# A nanobody against a Dermacoccus metallo-endopeptidase

The target is an ImmA/IrrE family metallo-endopeptidase from Dermacoccus, possibly a single domain of it. All structures and binding outcomes here are computed, and none has been measured.

Target sequence: MTVADLVLLAESMGVFVRWAPAASMDELAVYQHATRTIWLRDGRADMPTRCSLAHELGHAHYRHEPHGDYRAQERSADEWAARLLISEDEYRSAERLVGHEVGALARELDVTHRLVIAWRRCHKAA

Starting nanobody: QVQLVESGGGLVQAGGSLRLSCAASGFTYPIVKVAWYRQAPGKEREWVAAIIPQIGRTKYADSVKGRFTISRDNAKNTVYLQMNSLKPEDTAVYYCYVFSSGDYWGQGTQVTVSA

Computed backbone of the complex, before any changes:
Amino acid sequence: MTVADLVLLAESMGVFVRWAPAASMDELAVYQHATRTIWLRDGRADMPTRCSLAHELGHAHYRHEPHGDYRAQERSADEWAARLLISEDEYRSAERLVGHEVGALARELDVTHRLVIAWRRCHKAA
Amino acid sequence: QVQLVESGGGLVQAGGSLRLSCAASGFTYPIVKVAWYRQAPGKEREWVAAIIPQIGRTKYADSVKGRFTISRDNAKNTVYLQMNSLKPEDTAVYYCYVFSSGDYWGQGTQVTVSA
Repeated sequence: MTVADLVLLAESMGVFVRWAPAASMDELAVYQHATRTIWLRDGRADMPTRCSLAHELGHAHYRHEPHGDYRAQERSADEWAARLLISEDEYRSAERLVGHEVGALARELDVTHRLVIAWRRCHKAA
Repeated sequence: QVQLVESGGGLVQAGGSLRLSCAASGFTYPIVKVAWYRQAPGKEREWVAAIIPQIGRTKYADSVKGRFTISRDNAKNTVYLQMNSLKPEDTAVYYCYVFSSGDYWGQGTQVTVSA
């Protein structure tokens, strides 16, 4: 999945994607439910942008609101992003190539450590 | 209530074709990803193919690339697996998987490829 693919997915979900100057926000990304808008901090590399956008799309998918349970919402958004960005084929191929260490897998899969951990949690649960 | 209805399995000779269907209903959250998995007796479940139905993005396991095609009919909320050039090694129970608000699995359909 590319950033362009994720923007197309956002559009199909009725979600606007906008870019903010780096000076105007501290976060890499934020989802505003009231406007169904994802703001992305400009000037970041492809991997952090792609992972942050997928995470915020998780909030949009579940229609998370600011007053909800923050920890549960963040976990669900990470799991959603991990399932979206990491196919089982990609994960199994990466394991065969670089082993089971999270940092090595994150580098091979070109995602954050958090998303590798979230992927494992989703695929270990009964 | 959520339902996944798989169909299209059966017995076929090597080199033949089958088309599997997965019809989805009762989802309250959008369907994000649909995949096919398979499991042969005594083996671990194996991922086969996936599609993101809303944008048409597909991926395939190396073992089936070029022989299998995953596709969608969004009007019918149905995903298909066209399996061509079947081999005895493709013999397995095939499961539909849907990612939406969580993980949803079909009951499976048997595919048997005879030499």

Residues are numbered sequentially along each chain, not by an antibody scheme.

The nanobody sits on a mostly helical surface. Its CDR1 lies against target H61, Y62 and W80. CDR2 covers the target's N-terminal stretch from M1 to S12 and forms salt bridges with D5 and E90. CDR3 meets target H61, Y62, W80 and R83, while framework residues Y37 and W47 reach target E88 and D89.

Each design mutates the baseline, the best nanobody so far, and is compared with it.

## The loops around target H61 and W80

Is the target predicted to be bound less tightly after P30→F and Y97→I? Yes, far less tightly. In the baseline, binder P30 rests against target H61 and binder Y97 only grazes target R83. The mutant has no reliable modelled pose, so its contacts cannot show which mutation is responsible.

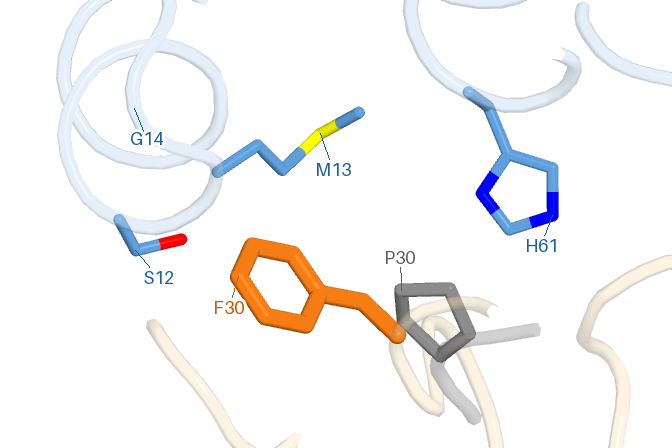
P30→F near target M13 and H61, with the old side chain in gray, the new one in orange and target residues in blue. These views use one predicted model apiece and draw its polar contacts as dashes; the text goes by what most predictions agree on, which may be fewer bonds.

How does predicted affinity change with Q54→L and S101→G? It rises. Binder L54 gives up glutamine's hydrogen bond to target S12 but lies against both S12 and L9, a plausible hydrophobic partner. In CDR3, the backbone of G101 keeps the hydrogen bond to target Y62 and takes over the one to H61 from binder S100. Either mutation could account for the gain, and both enter the baseline.

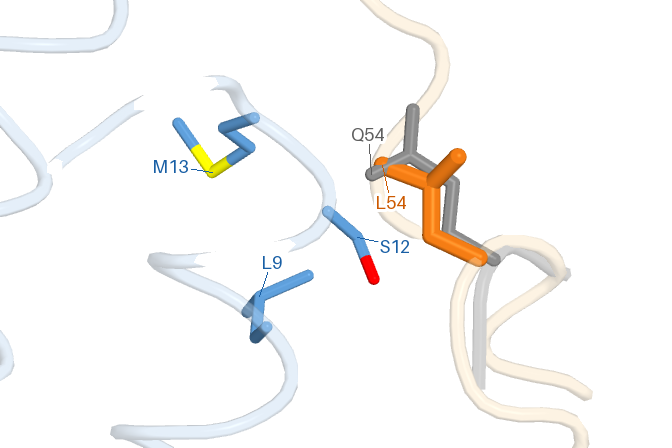
Q54→L beside target L9, S12 and M13.

Are P30→L and V32→P together predicted to be beneficial, detrimental or neutral? Strongly detrimental. Binder P30 only brushes target H61 in this baseline, while V32 sits against target W80. The mutant cannot be placed with confidence. Proline at 32 removes a backbone NH and may distort CDR1, though leucine could also contribute.

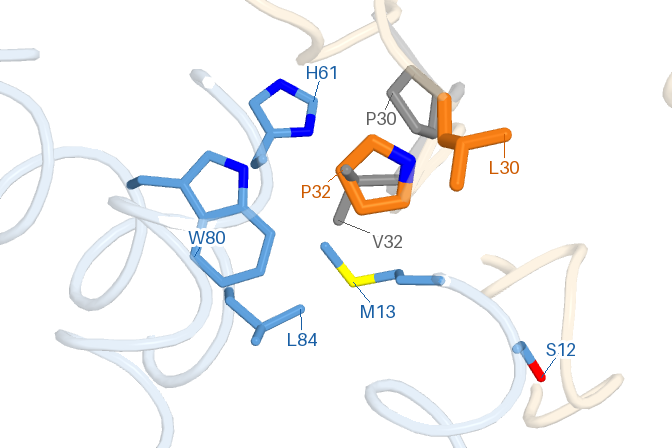
V32→P and P30→L near target M13, H61 and W80.

Does predicted binding rise after Y29→W and D103→A? No, it falls sharply, and the pose becomes uncertain. Binder Y29 normally leans on target H61 and Y62, where a larger ring may not fit. Alanine also cannot make binder D103's salt bridge with target R83, so both mutations are suspects.

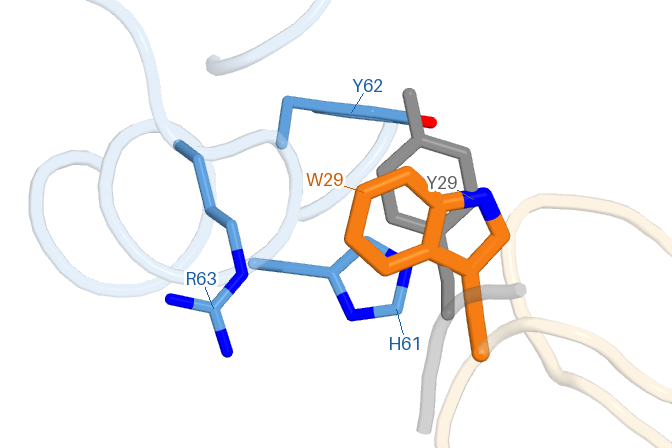
Y29→W beside target H61, Y62 and R63.

Will the modelled grip be looser after F99→S and G102→P? Yes, much looser, with no dependable pose. Serine removes the binder ring that covers target W80 and R83. Binder G102 has no lasting contact with the target, but proline there could force CDR3 into another shape.

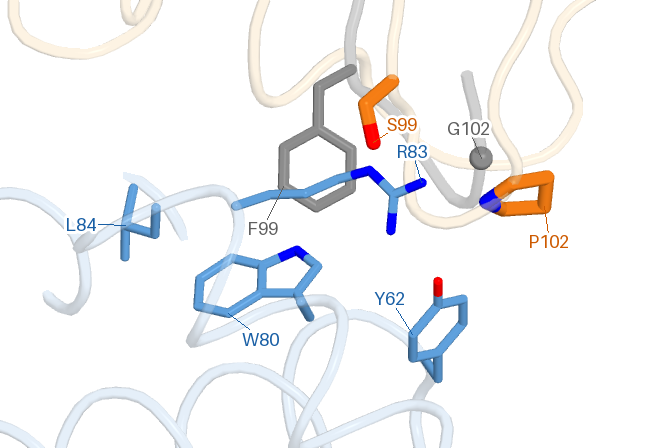
F99→S and G102→P near target Y62, W80, R83 and L84.

## CDR2 and the target's N-terminal helix

What happens to predicted affinity with I55→V and S100→T? It drops steeply. Binder I55 nestles among target M1, D5, L8 and L9, whereas S100 hardly reaches target H61. Valine may underfill its site and threonine's branch may crowd CDR3, but no trustworthy pose emerges to distinguish these explanations.

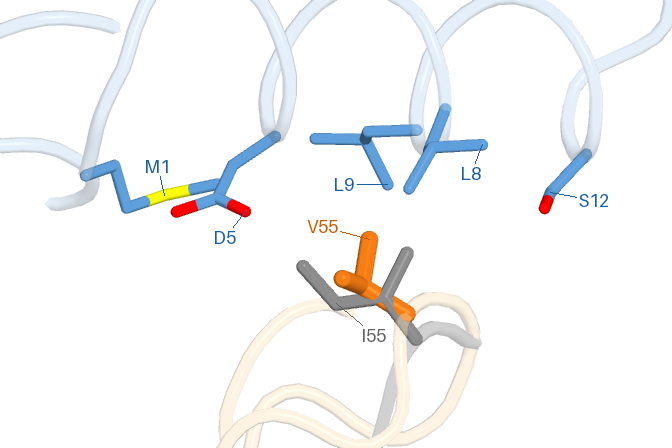
I55→V among target M1, D5, L8 and L9.

Which label fits the prediction for L54→F and F99→L: beneficial, detrimental or neutral? Detrimental, by a wide margin. The binder gains a bulky ring where L54 meets target L9 and S12, and loses one where F99 meets target W80 and R83. Its placement is now uncertain, suggesting that hydrophobicity without the matching shape is not enough at one or both sites.

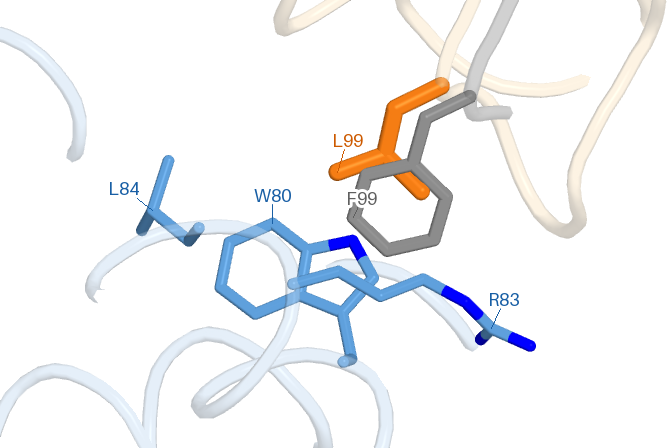
F99→L beside target W80, R83 and L84.

Is binding expected to improve after I52→Y and I55→V? No, it worsens greatly, and no convincing complex forms in the model. Binder I52 and I55 both touch target M1 in the baseline, so enlarging one and shortening the other may spoil their joint fit. Valine at 55 has now appeared in two poor designs, though never alone.

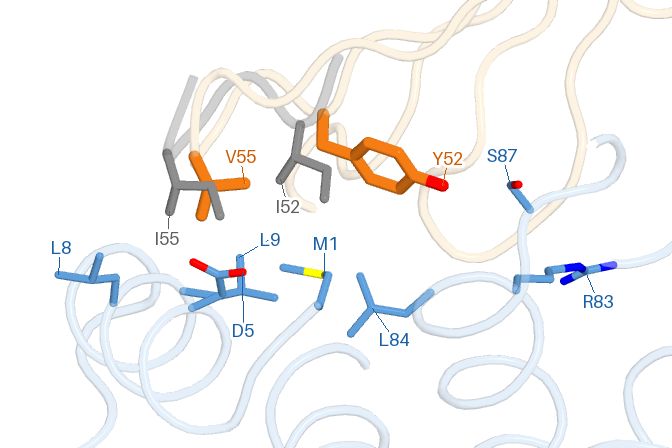
I55→V and I52→Y near target M1, D5, L8 and L9.

Does I55→K leave the target less tightly bound in the prediction? Yes, far less tightly, and this mutation alone is enough to unsettle the pose. Target D5 might seem a partner for lysine, but binder I55 also lies against target M1, L8 and L9. A charge is probably costly in such greasy surroundings.

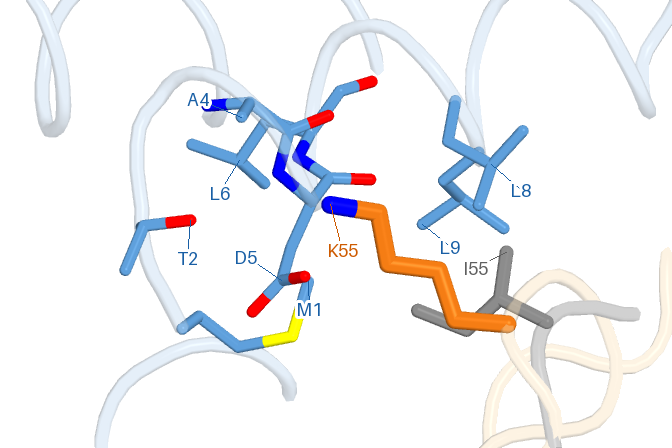
I55→K laid onto the earlier design's pose, near target M1, D5, L8 and L9.

## The target's H61–R63 edge and R83 patch

How does computed affinity respond to P30→E? It rises greatly. Where proline only skimmed target H61, binder E30 hydrogen-bonds to it, forms a salt bridge with target R63 and rests against M13. Glutamate appears to have the reach and charge for this basic patch, whereas the phenylalanine and leucine tried earlier could make neither polar bond. E30 joins the baseline.

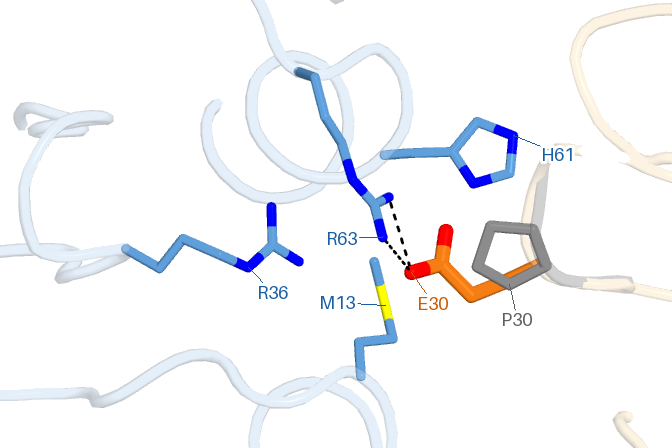
P30→E among target M13, R36, H61 and R63.

Should G101→N with D103→E be called beneficial, detrimental or neutral for predicted binding? Heavily detrimental. Binder E103 keeps the salt bridge and adds contact with target R83. N101 retains the backbone bond to target Y62, while the one to H61 passes to binder S100. Farther off, binder E30 loses target M13 and its H61 hydrogen bond, and binder Y37 loses its bond to target E88. The larger CDR3 side chains may shift the whole nanobody.

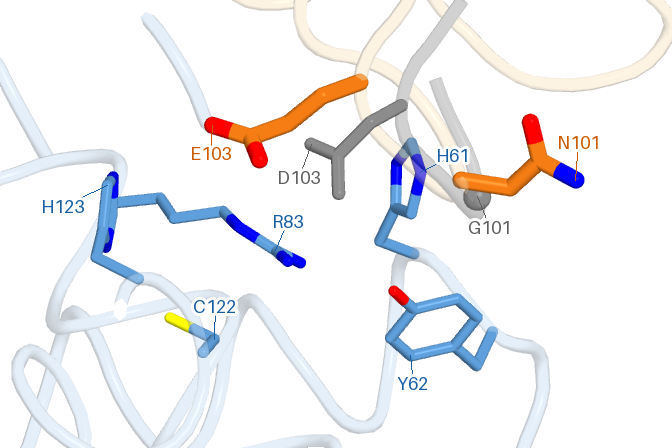
D103→E and G101→N near target H61, Y62 and R83.

Does modelled binding strengthen after I52→T and G101→T? No, it weakens severely, leaving no reliable pose. Threonine offers target M1 less hydrophobic surface than binder I52 does. At 101 it puts a branched side chain where the binder's backbone hydrogen-bonds to target H61 and Y62. Either could be the problem.

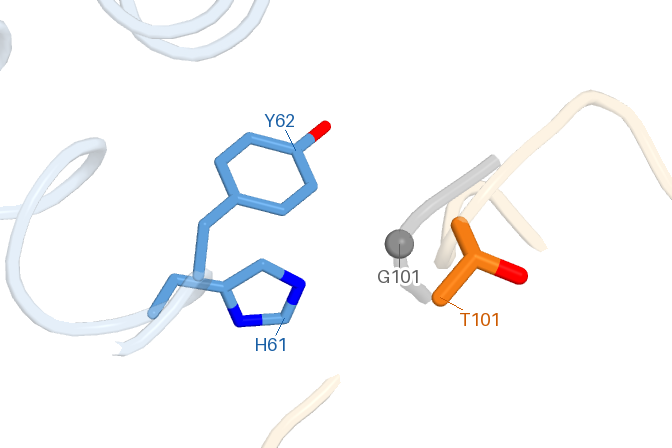
G101→T laid onto the earlier design's pose, beside target H61 and Y62.

Is a looser hold on the target predicted after F99→W? No, it is about equally tight. The larger binder ring still covers target W80 and R83 and now reaches L84. Binder Y97 gains a hydrogen bond to target R83, while binder Y37 loses its bond to target E88. These changes may offset each other, and the baseline keeps F99.

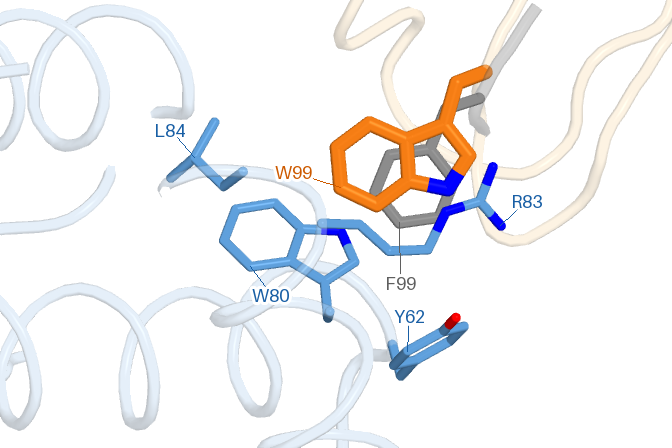
F99→W beside target Y62, W80, R83 and L84.

## The flanks of the interface

Which way does predicted affinity move with K59→R and G101→L? Far down. Binder R59 preserves the salt bridge with target E90 and also touches S87, while binder R57 picks up target M1. L101 presses against target Y62 but loses glycine's backbone bonds to H61 and Y62, with binder S100 bonding to H61 instead. This makes leucine the likelier cause, although neither mutation is tested alone.

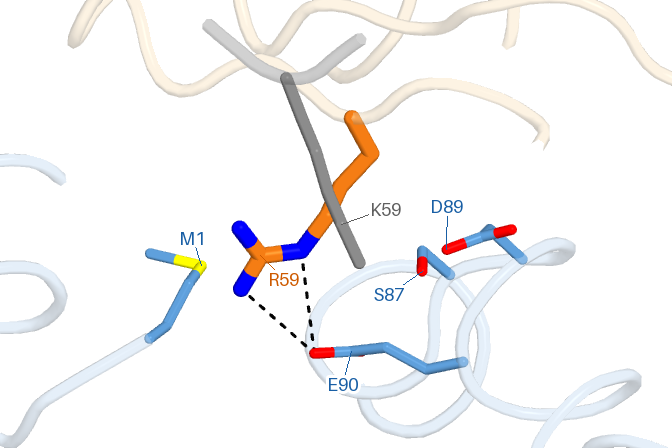
K59→R near target M1, S87, D89 and E90.

Is the expected effect of L54→Y and G101→N beneficial, detrimental or neutral? Very detrimental. Binder Y54 meets the same target residues as leucine, L9 and S12. N101 keeps the backbone bond to target H61, which binder S100 also bonds to, but trades the Y62 bond for simple contact. Every design that replaces G101 fares badly, hinting at limited room, though each carries a second mutation.

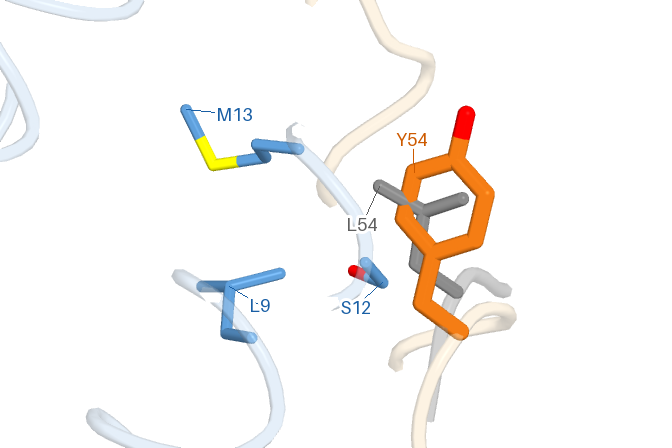
L54→Y beside target L9, S12 and M13.

Does predicted binding go up after E30→Q and K33→T? No, it goes far down. Binder Q30 only grazes target H61, without glutamate's hydrogen bond, R63 salt bridge or M13 contact. Binder T33 loses lysine's hydrogen bond to the backbone of target R83. Since glutamine is nearly glutamate's size, the lost contacts suggest that charge matters at 30, but T33 may share the blame.

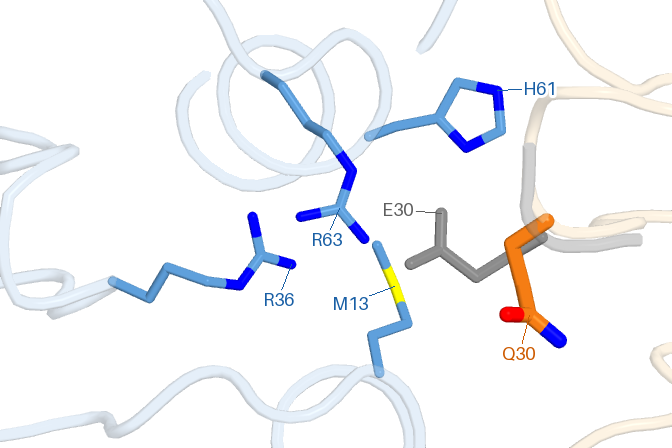
E30→Q near target M13, R36, H61 and R63.

Will the target be bound less tightly in the model after R57→N and F99→W? No, more tightly. Binder N57 replaces a salt bridge to target D5 with a hydrogen bond. W99 again reaches target L84, with the Y97 bond gained and the Y37 bond lost. Binder I55 also loses target M1, and G101 its bond to target Y62. F99→W alone is about neutral, so the gain points to N57 or the combination, though the contacts do not explain it. Both mutations are kept.

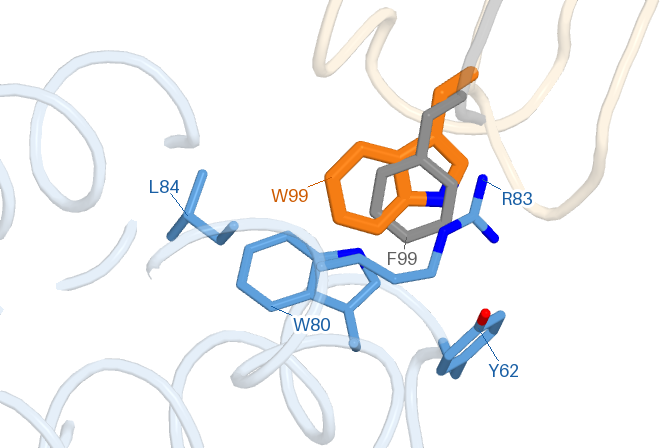
F99→W near target Y62, W80, R83 and L84.

## The whole interface

The best design carries P30→E, Q54→L, R57→N, F99→W and S101→G. It has a confidently modelled interface and is predicted to bind far better than the starting nanobody.

Final nanobody: QVQLVESGGGLVQAGGSLRLSCAASGFTYEIVKVAWYRQAPGKEREWVAAIIPLIGNTKYADSVKGRFTISRDNAKNTVYLQMNSLKPEDTAVYYCYVWSGGDYWGQGTQVTVSA

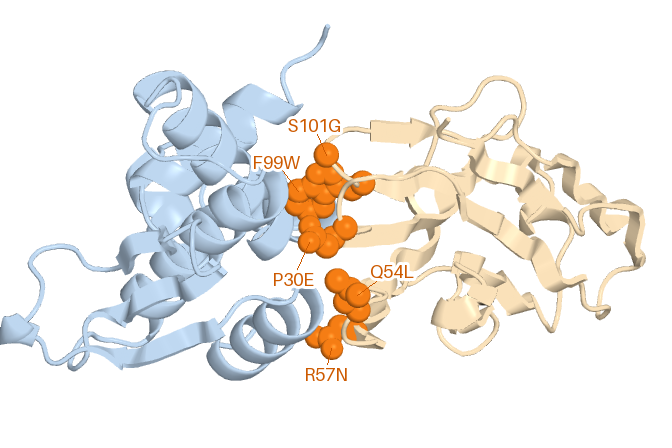
The final complex, with the target in pale blue, the binder in pale orange and the side chains that differ from the start as orange spheres.

The predictions most clearly favor glutamate at binder position 30, which in the final model bonds to target H61 and forms salt bridges with R36 and R63. Against the target's N-terminal stretch they favor aliphatic side chains at binder 52, 54 and 55, with asparagine at 57 facing target D5. Binder 99 appears to need an aromatic ring, phenylalanine or tryptophan, over target W80 and R83, while glycine at 101 lets the backbone approach target H61. Binder Y29 and V32 supply further packing, and K59 and D103 pair with target E90 and R83.

The predictions argue against lysine at binder 55. Less certainly, because these changes come paired with others, they disfavor bulk at 101, rings at 52 or 54, smaller side chains at 55 or 99, proline at 32 or 102, and hydrophobic or uncharged replacements for E30.